Q: The target is a YceI family protein from Nevskiaceae: MKLLLAALLSLSTLTAQAAPRTLDPTRSEITFSVKQMGVAVDGRFKRFEAQLAFDAAKPETSSAAITVDIASVDAGSDEADSTALERAWLDKAGFPKALFKSSSVRALGAGKYEAKGLLTIKGRPREITVPFTATEQAGGATLLSGQISIRRTDFGIGGGEWNEGDLVANEVPVKFKLMLAPAR

The starting minibinder is: MNEKIEKKFKKELKKLAKKFGLDESKLEEMLKEFEKDKDKFKNNPSLAAFYAFKILQKYLKKR

The predicted pose of the binder on its target:
């Protein structure tokens, strides 16, 4: 009785996790597009780090924790960068990092996947669903690619007279390419 | 090309200034200041959009 219960408890703690994968920052990107006055203004974050584990055969064993350095924003000019970092917008001084931490990963079929997790910007957490594709590369690298749309107002980005979205759209497309070095 | 971009955003600035209740003298001042920025657009509508946003923000703070 007690040995069988101990064996069952031991089996319940044996969960496989996908092997950690190293991000290649030189072949990875996080970009966004914000519509201002009806015109798309593209930007990117030049610095981000990731703790990634991905297994295409057992995607539920996969995980992601991504940290974006807000100060690394490139919005097309020094003046645009400075504006994006202001308290009303990304508030670099108060919240220097944006964070994504996955809670689950599943296959959607045909090389497509979905990660659920918590996105925190300006200290405001929101549950998001992140569709992505995984494409095997030469030498065993893996490219994870996807796009989400966030609502900037959910995170307190550009409140007040900007809330209506007339000047600066509320929906912000965010694209990513994450190059994972070969597992080894 | 800067002239076409400028004309488009002047139209949008007029529309938004009216929505936010900027008086006529402030509107005219804003549009003249925006016109002076046209060389900064570098024939790029995204830069013009940014400068239009910044100038509107400036004049809304002055209200």
């Amino acid at each position: 009785m007690k040995l069988l219960l101990a064996a069952l408890l031991s089996l319940s703690t044996l969960t496989a996790q996908a092997a950690p994968r190293t991000l290649d920052p030189t072949r990875s990107e996080i970009t966004f597009s914000v519509k201002q006055m009806g015109v798309a203004v593209d930007g990117r974050f030049k610095r981000f780090e990731a703790q990634l584990a991905f297994d295409a055969a057992k995607p539920e064993t996969s995980s992601a924790a991504i940290t974006v350095d807000i100060a690394s924003v490139d919005a097309g000019s020094d003046e645009a960068d400075s504006t994006a970092l202001e308290r009303a917008w990304l508030d670099k001084a108060g919240f220097p990092k944006a964070l994504f931490k996955s809670s689950s990963v599943r296959a959607l079929g045909a090389g497509k996947y979905e990660a659920k997790g918590l996105l925190t910007i300006k200290g405001r957490p929101r549950e998001i669903t992140v569709p992505f594709t995984a494409t095997e590369q030469a030498g065993g690298a893996t490219l994870l690619s996807g796009q989400i749309s966030i609502r900037r107002t959910d995170f307190g980005i550009g409140g007040g007279e900007w809330n209506e979205g007339d000047l600066v759209a509320n929906e912000v497309p965010v694209k990513f390419k994450l190059m994972l070095a070969p597992a080894r | 090309m800067n002239e076409k971009i400028e004309k488009k955003f002047k139209k949008e600035l007029k529309k938004l200034a009216k929505k936010f209740g900027l008086d006529e003298s402030k509107l005219e001042e804003m549009l003249k200041e925006f016109e002076k920025d046209k060389d900064k657009f570098k024939n790029n509508p995204s830069l013009a959009a940014f400068y239009a946003f910044k100038i509107l923000q400036k004049y809304l703070k002055k209200r």

A: All the structures and binding outcomes here are computer predictions, not measurements.

Q: Binder Glu12, in helix 1, only grazes target Met37. Give me a call on E12R: keep, cut, or indifferent?

A: Keep; predicted binding improves, and this mutant becomes the parent for the next substitution. Arg12 hydrogen-bonds to the backbone of target Met37, probably helping because arginine offers a donor that glutamate lacks. Contacts also shift elsewhere, with binder Tyr51 gaining a hydrogen bond to target Glu79.

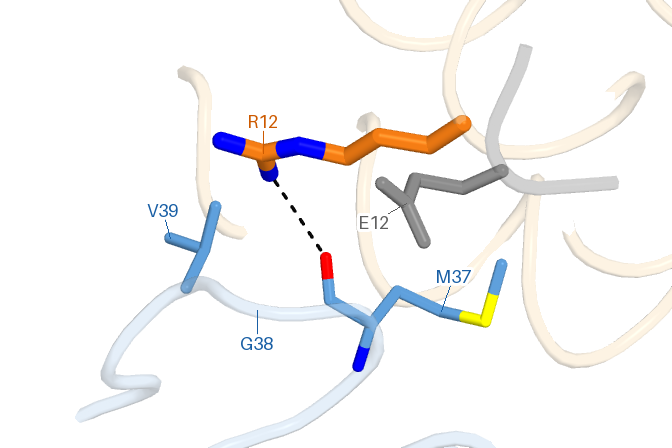
E12R beside target Met37, Gly38 and Val39, with the old side chain gray, the new one orange and target residues blue. In every panel, a dashed line is a polar contact in that particular model; the discussion ignores those that don't recur across predictions.

Q: Binder Ser46, in helix 3, hydrogen-bonds to the target's Ala40 backbone and touches its Val41. Does S46N make the binder stick better?

A: No, it makes predicted binding worse, so Ser46 stays. Asn46 still touches target Val41 but loses the hydrogen bond. Serine's shorter reach may suit this strand better.

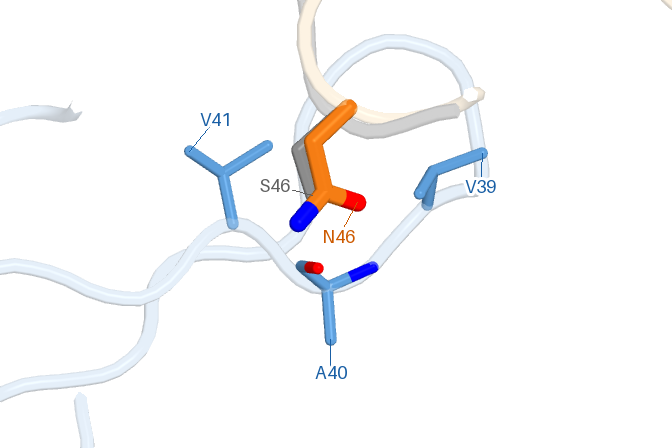
S46N beside target Val39, Ala40 and Val41.

Q: In helix 3, binder Ala49 rests against target Val39, while binder Tyr51 touches and hydrogen-bonds to target Glu79. Assess whether A49L+Y51R damages binding.

A: It does; modelled binding suffers badly, and the parent stands. The mutant cannot be placed reliably on the target, so there are no new contacts to interpret. Leucine might crowd a tight spot, or arginine might replace tyrosine poorly, but neither can be blamed alone.

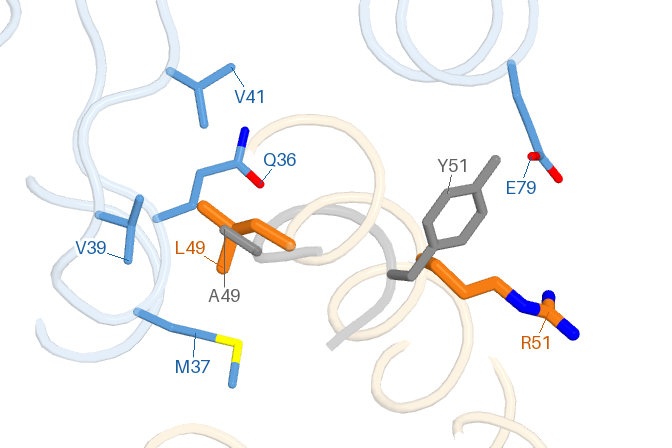
A49L+Y51R with target Gln36, Met37, Val39, Val41 and Glu79.

Q: Binder Phe20, in helix 1, lies against target Glu164 and Leu167. Is F20Y a keep, a cut, or indifferent?

A: Indifferent; computed binding is flat, and the parent keeps Phe20. Tyr20 touches and hydrogen-bonds to target Asp166 in place of the old contacts, which may be an even trade.

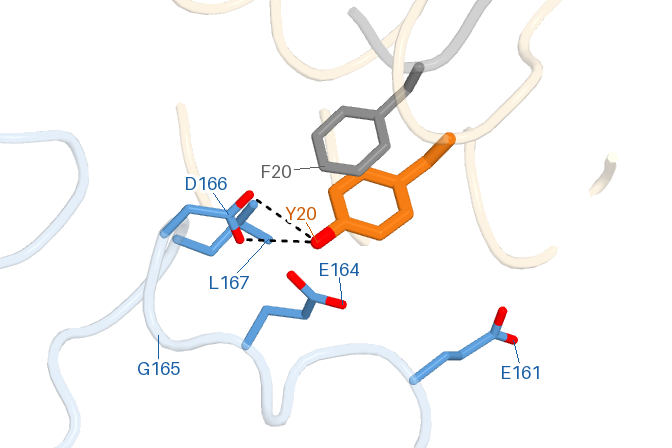
F20Y near target Glu164, Asp166 and Leu167.

Q: Binder Phe9, in helix 1, touches target Val39. In your view, does F9Q strengthen binding?

A: Yes, it improves predicted binding and joins the parent. Gln9 gives up that contact and hydrogen-bonds to the backbone of target Met37, while binder Arg12 gains contact with target Gly38. The backbone of this target loop seems to reward a polar partner.

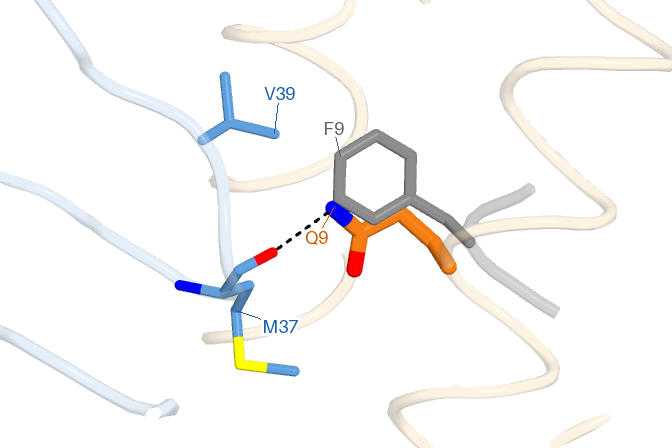
F9Q beside target Met37 and Val39.

Q: Binder Arg12 now touches target Met37 and Gly38 and still hydrogen-bonds to the Met37 backbone. Does R12M do any damage?

A: It doesn't; predicted binding is stable, though with no gain Arg12 stays. Met12 touches target Met37 without the hydrogen bond. Nonpolar contact may compensate, or the bond may matter less now that binder Gln9 engages the same backbone.

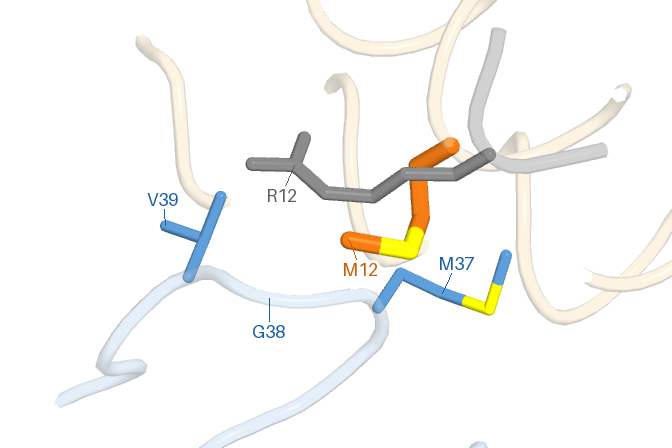
R12M beside target Met37, Gly38 and Val39.

Q: Binder Leu16, in helix 1, sits against target Met37 and Leu167. What is your call on L16Q?

A: Indifferent; modelled binding is level, so Leu16 remains. Gln16 leaves target Met37, keeps target Leu167 and hydrogen-bonds to the backbone of target Gly165. The polar gain plausibly offsets the hydrophobic loss.

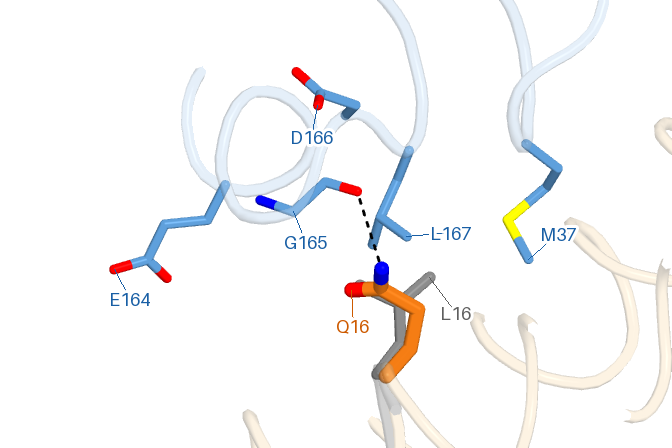
L16Q near target Met37, Gly165 and Leu167.

Q: Binder Phe53, in helix 3, nestles among target Gln36, Met37, Trp89, Trp162 and Val168. Does F53Q give a better grip?

A: No, predicted binding weakens, and Phe53 is retained. Gln53 hydrogen-bonds to the target's Gln36 and touches its Met37 and Leu167, but loses the tryptophans and Val168. An amide is probably a poor replacement for a ring in this largely hydrophobic pocket.

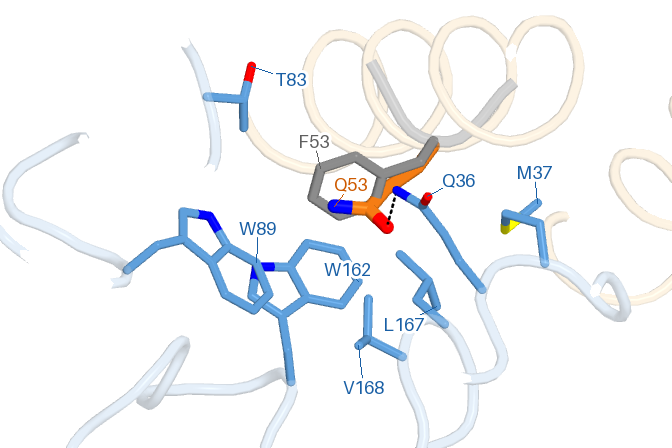
F53Q among target Gln36, Met37, Trp89, Trp162, Leu167 and Val168.

Q: Binder Tyr51 hydrogen-bonds to Glu79 on a target helix. Assess whether Y51N harms binding.

A: It does; computed binding suffers, so Tyr51 stays. Asn51 makes no lasting contact with the target, likely because it is too short to reach the carboxylate.

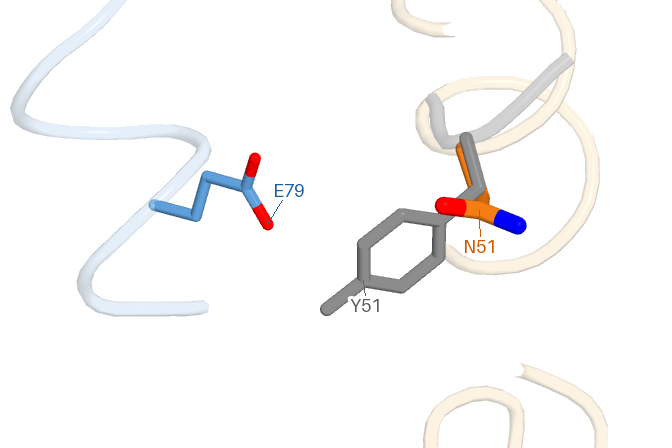
Y51N with target Glu79.

Q: Next door, binder Phe50 lies across Glu79, Ala80 and Thr83 of that target helix. Keep, cut, or indifferent on F50M?

A: Cut; predicted binding worsens, and the parent is unchanged. Met50 reaches target Glu79 and Ala80 but not Thr83. A broad, rigid ring seems to cover this surface better than a flexible chain.

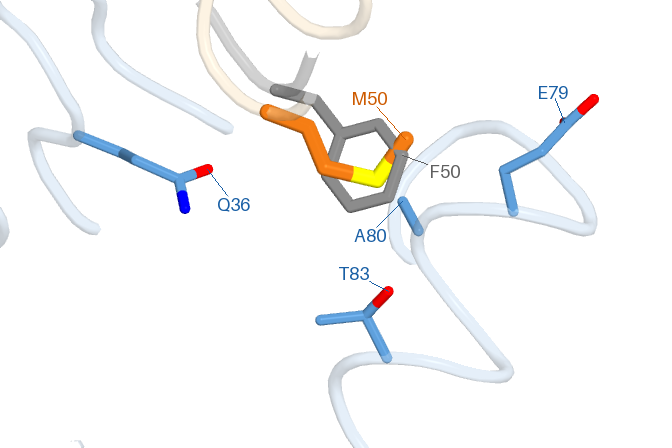
F50M beside target Glu79, Ala80 and Thr83.

Q: Further along helix 3, binder Leu56 touches target Leu167, and binder Gln57 touches target Trp162. Does L56M+Q57E make the binder hold on better?

A: Yes, modelled binding improves, and both substitutions enter the parent. Met56 spans target Met37 and Leu167. Glu57 still touches target Trp162 but sits near target Glu86, a potentially repulsive pairing. Wider hydrophobic contact may outweigh that cost, though neither substitution is tested alone.

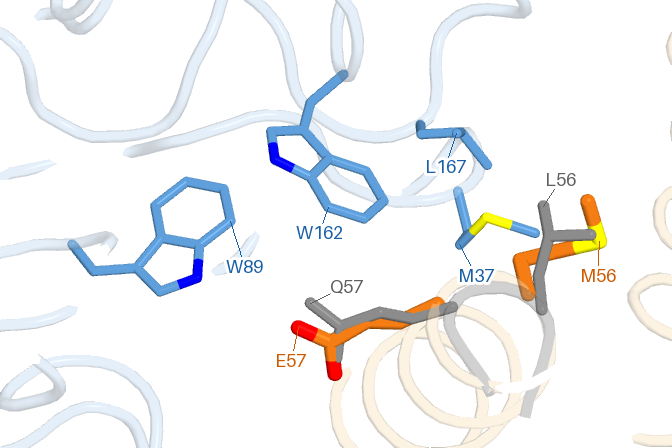
L56M+Q57E near target Met37, Trp89, Trp162 and Leu167.

Q: Binder Asp23, in a loop, has no consistent contact with the target. Does D23S hurt binding?

A: It doesn't; predicted binding holds steady, and the parent keeps Asp23. Ser23 does not engage the target either, which probably explains the result.

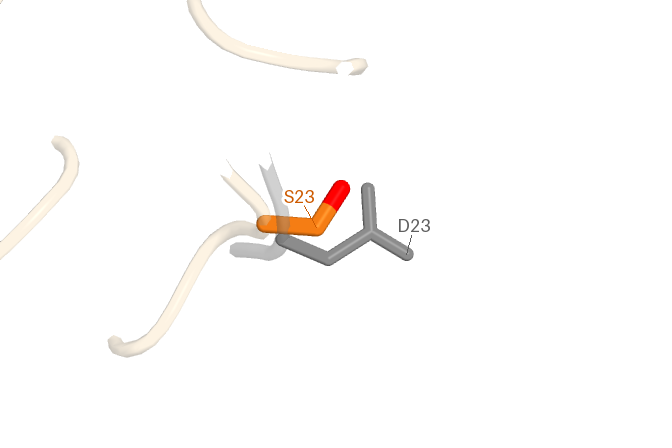
D23S, with no target residue close enough to be drawn.

Q: Binder Pro45, in helix 3, touches target Val39. How would you call P45E?

A: Indifferent; computed binding is flat, so Pro45 remains. Glu45 preserves that contact. Elsewhere, binder Lys19 gains a salt bridge to target Asp166 while binder Phe53 loses target Trp162, among other shifts that may cancel out.

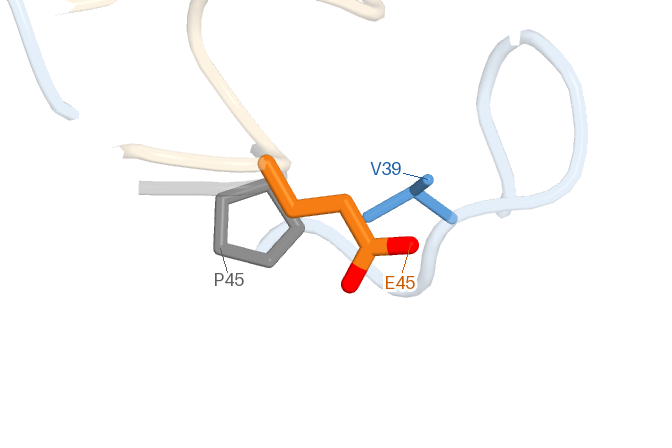
P45E beside target Val39.

Q: Binder Phe20 still lies against target Glu164 and Leu167. Would F20K make the binder stick better?

A: Yes, it improves predicted binding and is carried forward. Lys20 forms salt bridges with target Glu164 and Asp166 while still touching Leu167. Lysine probably suits this acidic loop by pairing a positive tip with a nonpolar stem. The gain comes even though binder Arg12 loses its hydrogen bond to target Met37.

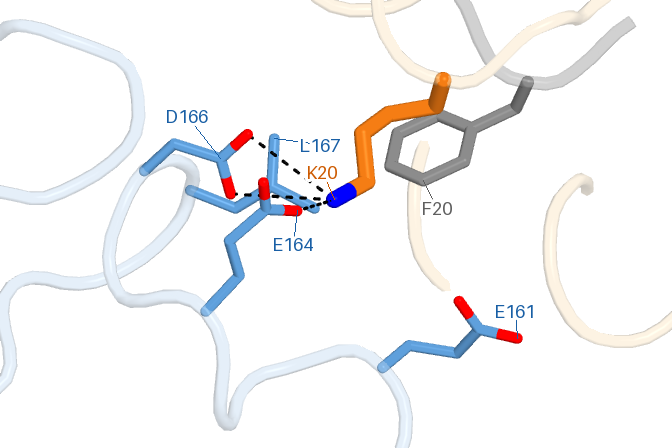
F20K near target Glu161, Glu164, Asp166 and Leu167.

Q: Binder Glu28, in helix 2, makes no persistent target contact. Assess whether E28Q weakens binding.

A: It doesn't; modelled binding is stable, and Glu28 stays. Gln28 also lacks a regular partner on the target, so the charge here seems to matter little.

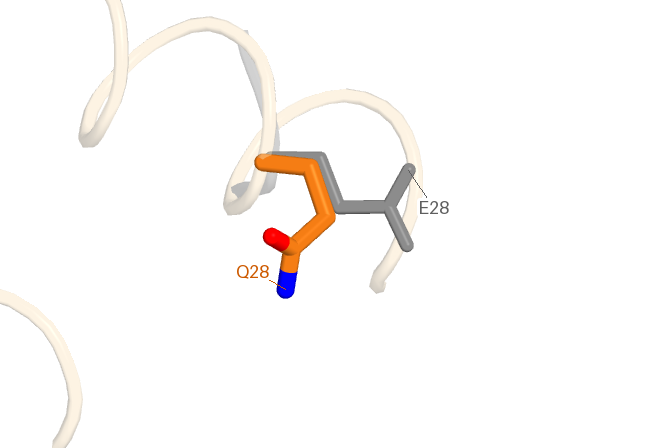
E28Q, with no target residue near enough to be shown.

Q: Which design comes out best overall?

A: The one carrying F9Q+E12R+F20K+L56M+Q57E, which has a confidently modelled interface and is predicted to bind far better than the start. Its sequence is: MNEKIEKKQKKRLKKLAKKKGLDESKLEEMLKEFEKDKDKFKNNPSLAAFYAFKIMEKYLKKR

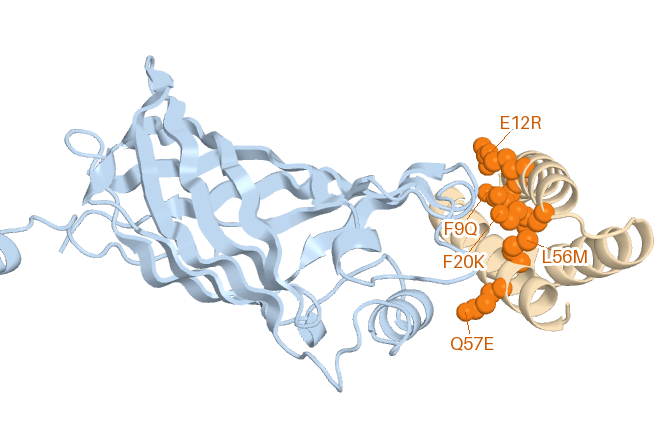
The whole final complex, with the target pale blue, the binder pale orange and the side chains that differ from the start as orange spheres.

Q: What does this target want from a binder?

A: The predictions favor aromatic side chains on binder helix 3: Phe53 in the pocket lined by target Trp89 and Trp162, Phe50 across the target helix, and Tyr51 reaching target Glu79. Binder Leu16 and Met56 cover target Met37 and Leu167, although position 16 tolerates glutamine and Met56 is favored only as tested, alongside Glu57.

On binder helix 1, they favor a hydrogen-bonding side chain at position 9 for the target's Met37 backbone, and a positive charge at position 20 for its Glu164 and Asp166. At binder position 12, arginine does better than glutamate, but methionine serves about as well once Gln9 is present.

They argue against trading the helix 3 rings for smaller or more flexible side chains, replacing binder Ser46 with asparagine, and especially A49L+Y51R. The substitutions away from the interface bring no predicted gain, and a new hydrogen bond is no assurance of one when it costs hydrophobic contact.